Student: A tyrosine on one target helix lies against all three helices of a 93-residue minibinder. The target is a trafficking protein particle complex subunit from Paramecium.

Target sequence: MKKFQFLDKNIRQQRPELNFCTFNYIFAEYFHSISRYICYLKRKHGNDYDEMNSKMEQLGVSVGIRLYEVVSLRERNKRETKLVEQLRFIQGIFWKHLFGRQAESIERLKDRPNDYLIRDENPLLLKYISEEGHISPAQFMCGILKGVLNASGFTCQVSYQFKTDERGVSYYPHTVFILSFEDARDL

Starting binder: GIRGIARDFRRAAKRFTRRLRRAAKKGSGKNRELLQALADSAIRKLREAQEIFDEAAENVDEDDDDEEEEYADRLLAVAGDMVISYLRLLSQN

A model of the two together, with the target as the first chain:
């Protein structure tokens, strides 16, 4: 009985590729259209792309807070009081709810004790989106992460970099999210 | 220009609406309801986005920075809603 129930759950988790790919493709085309409009505004008014990236991050923060509430309710959440446990929740359960799988890793930099890295070799929101452009869904993902961490009591800044080799050639869309916590209080 | 952006998006939205409806019809049993809900949600968001682009295009000669930034804010909000709706439907099933 439990084997068959487990297999049924796994089969349902392997949803049709067309459904998943279709959503990602639609989002990529929509984000591209938004990017074109923002570039048009920049040319017309001289607006700074940093302002639009900031708006993207702020939207991600509000989305992240809401998604944290939804995921916590589904998991009958126990509050994490330690940063490392919350980061493991984000890398594992939270990521799987959002993107269907865990992020590849969570790491700490040797020479930056207040920084943590979450790696995702192929972020869902970047699938079918080219690297070129002045704004990226990766900035929106930074906002989501910031929103989750702030909602659970951990103030941080979040940035991203696309992984490169030693010659500077991009492994896009392999993304490294950099979580920077101010002053090691409570870390 | 903005009229070209709106026209290109309208063409893309039409293409995606057809693709979404086709994909939802291929579902069977329990997956059919999920695929239909996902398609309906995405189609609604595409229509919302198209209305915003059309409005921006109709007002293109207005030299009002606040109004044009508000269109950008509304488009970003639709992007956020699209992600939330998609993930919420997936987490319910």
């Amino acid at each position: 009985m439990k084997k068959f129930q487990f297999l049924d759950k796994n089969i349902r988790q392997q949803r049709p590729e067309l459904n998943f790919c279709t959503f990602n493709y639609i989002f990529a085309e929509y984000f591209h259209s938004i990017s074109r409009y923002i570039c048009y505004l920049k040319r017309k008014h001289g607006n700074d792309y940093d302002e639009m990236n900031s708006k993207m991050e702020q939207l991600g923060v509000s989305v992240g807070i809401r998604l944290y509430e939804v995921v916590s309710l589904r998991e009958r959440n126990k509050r994490e009081t330690k940063l490392v446990e919350q980061l493991r929740f984000i890398q594992g359960i939270f990521w799987k709810h959002l993107f269907g799988r865990q992020a590849e890793s969570i790491e700490r930099l040797k020479d930056r004790p207040n920084d943590y890295l979450i790696r995702d070799e192929n972020p869902l929101l970047l699938k079918y989106i080219s690297e070129e452009g002045h704004i990226s869904p990766a900035q929106f993902m930074c906002g989501i992460l910031k929103g989750v961490l702030n909602a659970s009591g951990f103030t941080c800044q979040v940035s991203y970099q696309f992984k490169t080799d030693e010659r500077g050639v991009s492994y896009y869309p392999h993304t490294v999210f950099i979580l920077s916590f101010e002053d090691a209080r409570d870390l | 220009g903005i009229r070209g952006i709106a026209r290109d998006f309208r063409r893309a939205a039409k293409r995606f609406t057809r693709r979404l409806r086709r994909a939802a019809k291929k579902g069977s049993g329990k997956n059919r309801e999920l695929l239909q809900a996902l398609a309906d949600s995405a189609i609604r968001k595409l229509r919302e986005a198209q209305e915003i682009f059309d409005e921006a295009a109709e007002n293109v000669d207005e030299d009002d920075d606040d109004e044009e930034e508000e269109y950008a804010d509304r488009l970003l909000a639709v992007a956020g809603d699209m992600v939330i709706s998609y993930l919420r439907l997936l987490s319910q099933n």

What surrounds that tyrosine?

Tutor: It is target Y30, on a helical face shared with F23, I26, I34 and Y37. Binder helix 3 runs alongside, reaching from target K44 and H45 to L67 and R74. All structures and outcomes here are computed predictions, not measurements.

Student: True or false: relative to the starting binder, A72M would favor binding.

Tutor: False; predicted binding is about the same. On helix 3, methionine keeps alanine's contact with target Y37 and adds I38, but binder D65 loses target H45, and binder E68 loses a backbone hydrogen bond to target Y37. These changes may cancel. The start remains the current lead.

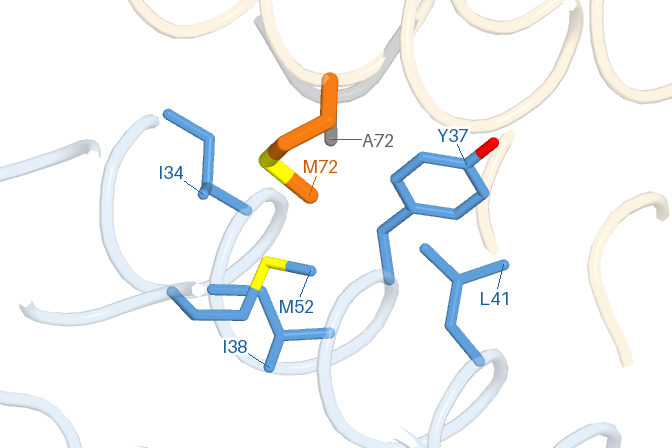
A72M near target I34, Y37, I38, L41 and M52, with the old side chain gray, the new one orange and target residues blue. Here and below, any dashes link polar atoms that lie close in one sampled model; the discussion ignores those that don't recur across predictions.

Student: Does I5D/A49I/A72L make a better or a worse binder?

Tutor: A far worse one, by prediction. The original residues touch target R36, Y30 and Y37, respectively, but this candidate cannot be placed reliably. Isoleucine may crowd target Y30, though no single mutation can be blamed.

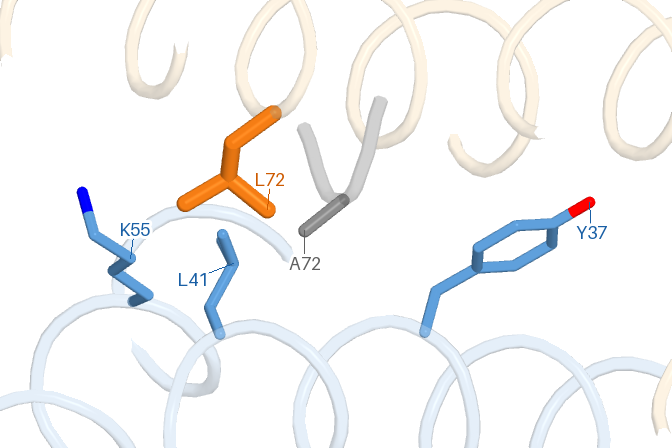
A72L beside target Y37, L41 and K55.

Student: What happens to affinity with G4W/L76D/Y86I?

Tutor: Predicted affinity falls steeply, and no dependable bound arrangement emerges. In the current lead, G4 grazes target R36, L76 meets target M56, and Y86 meets target F23. Burying a charge against methionine is one plausible cost.

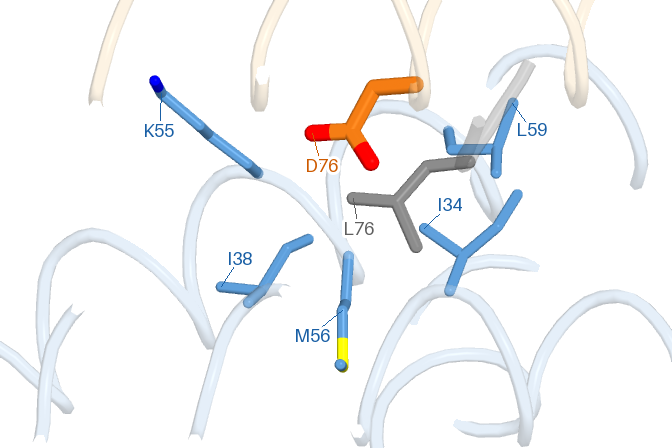
L76D among target I34, I38, K55, M56 and L59.

Student: Does I2L/L35E/F53R outperform the current lead?

Tutor: No, it is expected to underperform badly. Binder I2 originally rests on target Y37 and Y40, while L35 and F53 on binder helix 2 touch target N19 and S33. The new contacts are uncertain, but swapping two hydrophobic residues for charges could disrupt packing.

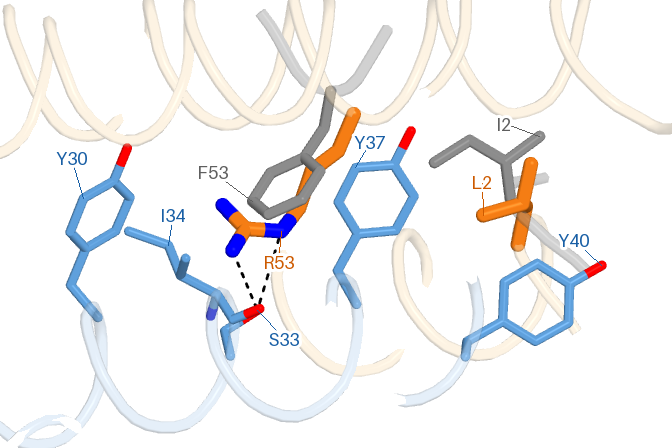
F53R and I2L with target Y30, S33, I34, Y37 and Y40.

Student: True or false: F16V/F53Q/V78P would favor binding.

Tutor: False; it is predicted to disfavor binding strongly, leaving no trustworthy placement. Beforehand, binder F16 covers target Y25, I26 and E29, while binder F53 and V78 touch target S33 and Y30. Proline may distort helix 3, though its effect is not isolated.

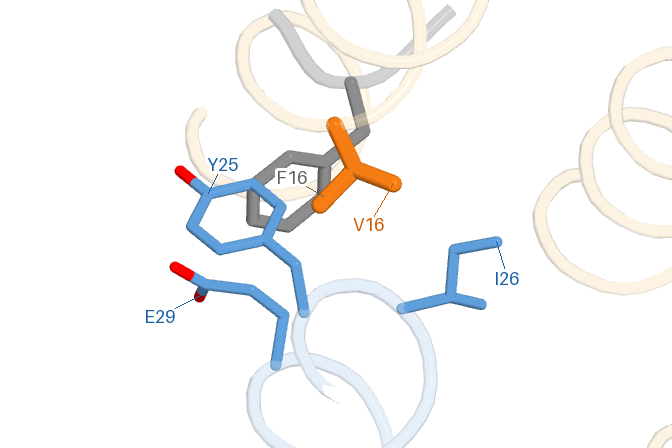
F16V against target Y25, I26 and E29.

Student: Is the binder better or worse with E68D/I84V/S91V?

Tutor: Better, in the prediction, and this becomes the current lead. The shorter D68 keeps the salt bridge to target K44 and hydrogen bond to H45. Binder V84 adds target R66 and L67 to its V63 contact. Binder V91 retains a backbone hydrogen bond to target R74 and now nestles against V70, R74 and H97. Binder D81 also gains a salt bridge to target R66. Added nonpolar packing may help, but the credit belongs to the set.

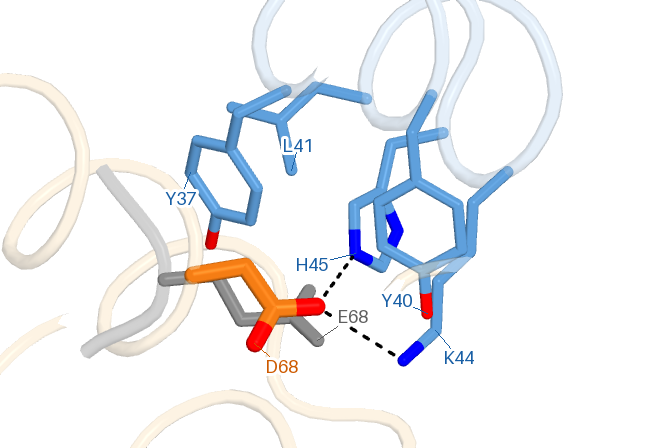
E68D near target Y37, Y40, L41, K44 and H45.

Student: How does affinity respond to F53M/D64L/L90Y?

Tutor: Computed affinity drops sharply. Binder F53 spans target Y30, S33 and Y37 in the current lead, whereas methionine keeps only S33. Binder loop position 64 loses its faint contact with target H45, and position 90 trades target F20 for P16. Losing aromatic packing against both tyrosines may matter.

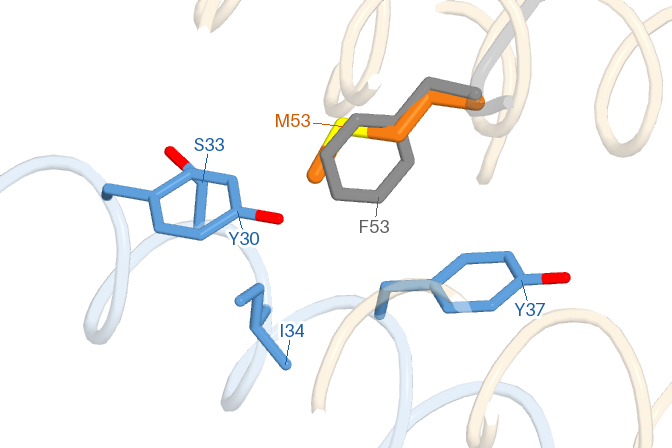
F53M beside target Y30, S33, I34 and Y37.

Student: Does L75I/M82I/Y86R beat the current lead?

Tutor: No, it is modelled to underperform. All three positions keep their target partners: Y30, I34 and Y37 for 75; F23 and Y30 for 82; N19, F20 and F23 for 86. Binder D73 stops leaning on target K55, but the contacts otherwise explain little.

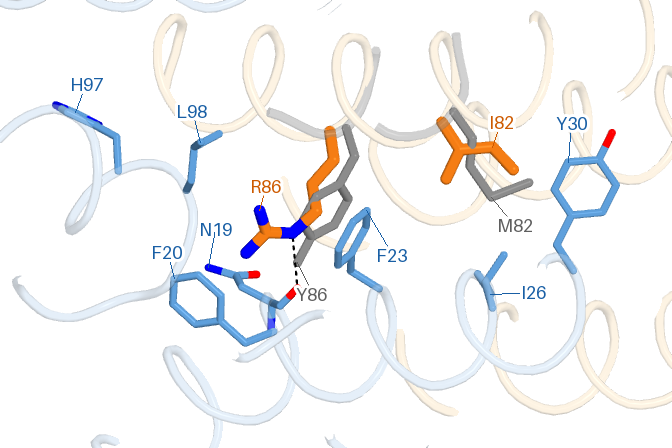
Y86R and M82I with target N19, F20, F23, I26, Y30, H97 and L98.

Student: True or false: I5G/L34E/R88I would strengthen binding.

Tutor: False; predicted binding is much weaker. Glycine only brushes target R36, where isoleucine sat firmly. Binder position 34 loses target R15, and 88 exchanges packing on target V70 for a glancing contact with L67. Binder F16 also loses target Y25 and E29, so perhaps glycine loosens helix 1.

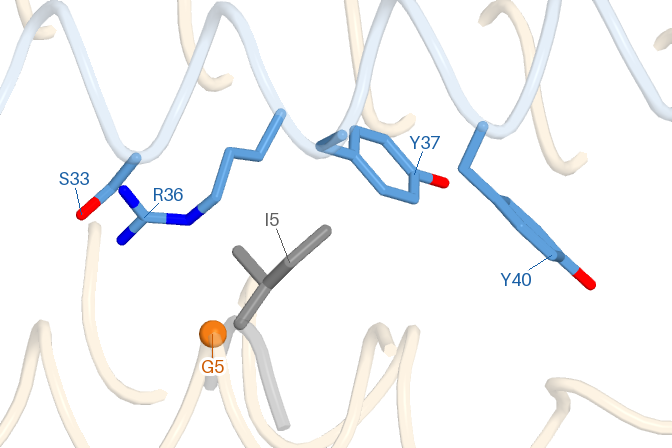
I5G near target S33, R36, Y37 and Y40.

Student: Does L90K alone make the binder better or worse?

Tutor: Better, as computed, so it joins the current lead. Leucine rests on target F20, while lysine finds no consistent partner in this candidate. The contacts do not explain the gain; a polar residue may simply suit this end of helix 3.

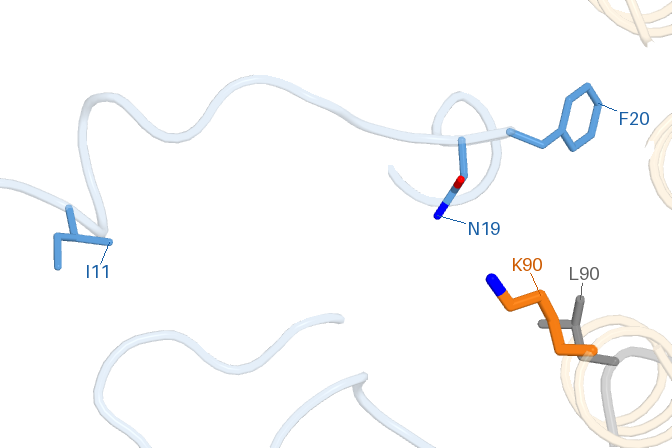
L90K near target I11, N19 and F20.

Student: What does D65N/Y86E/Q92L do to affinity?

Tutor: Predicted affinity holds steady. Binder N65 keeps target H45 and adds a hydrogen bond to N47. Binder E86 still meets target F23, and binder L92 newly skims target L73. Binder V91 loses its backbone hydrogen bond to target R74. Nothing is carried forward.

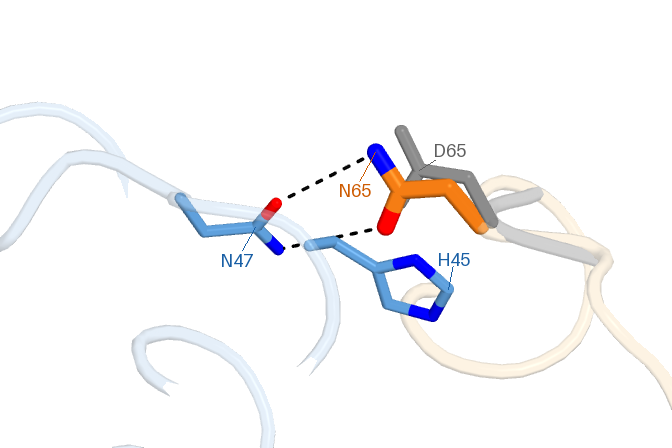
D65N with target H45 and N47.

Student: Does D65N by itself outperform the current lead?

Tutor: No, they are predicted to perform alike. Asparagine again lies against target H45 and bonds to N47. That extra hydrogen bond may merely replace one to water, and the binder keeps D65.

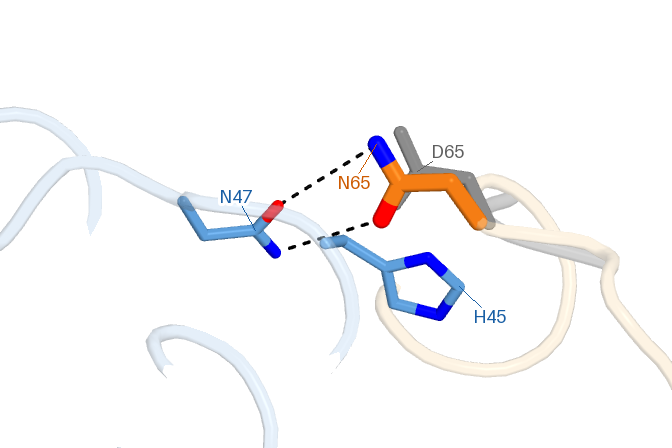
D65N beside target H45 and N47.

Student: True or false: F16L/V60A/A72L would favor binding.

Tutor: False; modelled binding is essentially unaffected. Binder L16 retains target Y25, I26 and E29, and binder A60 retains the backbone hydrogen bond to target K44. Binder L72 reaches beyond target Y37 to I38, L41 and M52, but binder F53 loses target Y30, possibly offsetting that. The current lead stays.

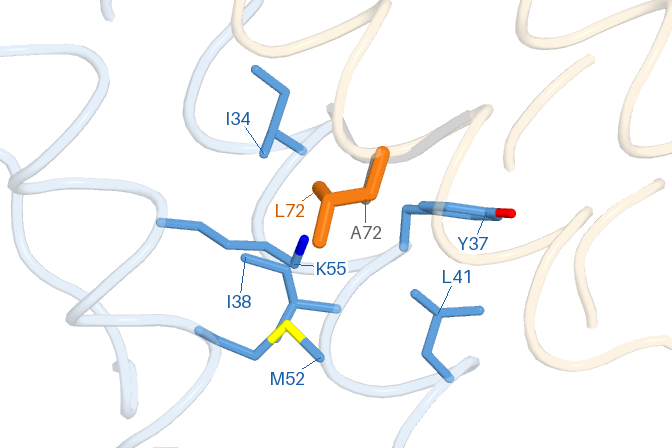
A72L among target I34, Y37, I38, L41, M52 and K55.

Student: Would A12I/F16L/L35V give a better or a worse binder?

Tutor: Neither; it is predicted to stay comparable and is not kept. Binder position 12 still touches target E29, 16 keeps its partners, and 35 picks up target E17. Binder R15 gains a salt bridge to target E29, while binder F53 again loses target Y30. Leucine seems adequate at 16.

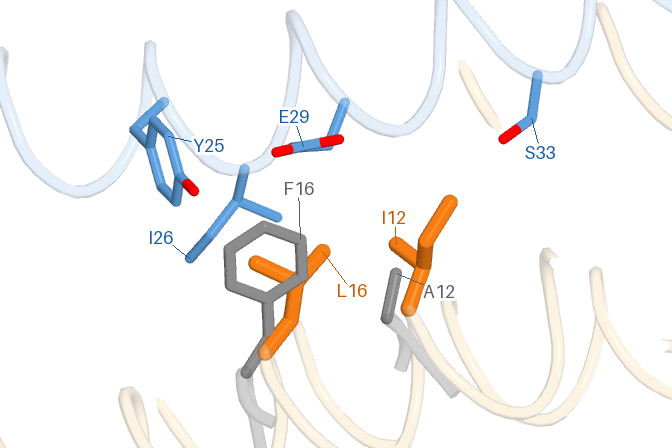
F16L and A12I with target Y25, I26, E29 and S33.

Student: What happens to affinity with A72L/A79D/L87F?

Tutor: Predicted affinity rises, giving a new current lead. Binder L72 extends from target Y37 to I38, L41, M52 and K55. Binder D79 adds target I34 to Y30, and binder F87 adds target F99 and L124 to L67 and L98. Filling two hydrophobic hollows plausibly helps, but A72L also appears in candidates that do not improve, and none of the three is isolated.

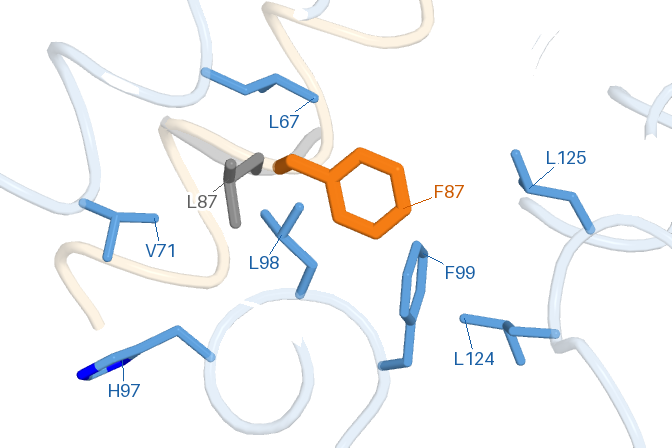
L87F among target L67, V71, H97, L98, F99, L124 and L125.

Student: Does F9W/Y86M/R88N outperform the current lead?

Tutor: No, it is expected to fall far short. Binder W9 still meets target Y30, but binder M86 keeps only target F23, losing F20. Binder N88 removes a positive charge near target R66 yet scarcely reaches V70. The binder shifts, and its V91 loses packing against target V70, R74 and H97, suggesting that this end of helix 3 comes loose.

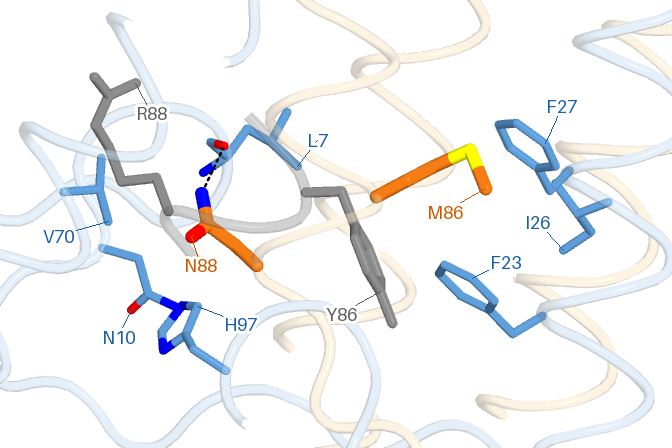
Y86M and R88N with target L7, N10, F23, I26, F27, V70 and H97.

Student: Which candidate is best overall?

Tutor: The one carrying E68D/A72L/A79D/I84V/L87F/L90K/S91V, predicted to bind far better than the start, with a confidently modelled interface. Here binder K90 does touch target F20 and hydrogen bonds to the backbone of target L98.

Final binder: GIRGIARDFRRAAKRFTRRLRRAAKKGSGKNRELLQALADSAIRKLREAQEIFDEAAENVDEDDDDEDEEYLDRLLAVDGDMVVSYFRLKVQN

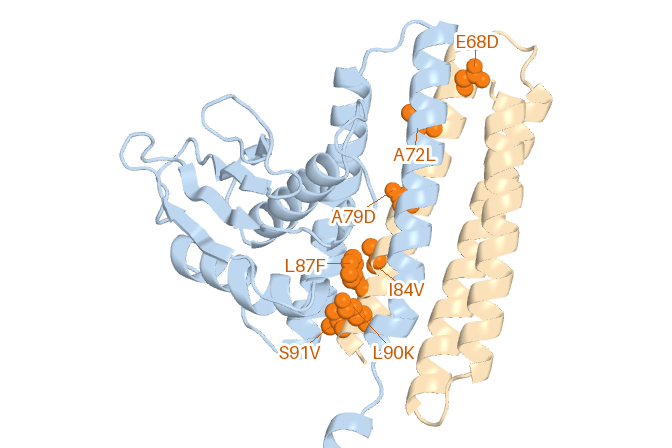
The final complex, with the target pale blue, the binder pale orange and side chains that differ from the start as orange spheres.

Student: What does this target want from a binder?

Tutor: The predictions favor a largely hydrophobic helix 3: leucine at 72 beside target I38 and M52, phenylalanine at 87 against target L98 and F99, and valines at 84 and 91 by target V63 and V70. These arrive in groups, so individual credit is uncertain. Binder F53 and L75 cover target Y30 and Y37, while phenylalanine or leucine at 16 covers target I26.

Around that core, the favored design pairs its acidic D8, D68, D73 and D81 with target R36, K44, K55 and R66, respectively, and lysine is preferred to leucine at binder position 90.

The predictions discourage combinations that replace binder I5 or F53, put acids at 34, 35 or 76, insert proline into helix 3, or pull binder V91 away from target V70, R74 and H97.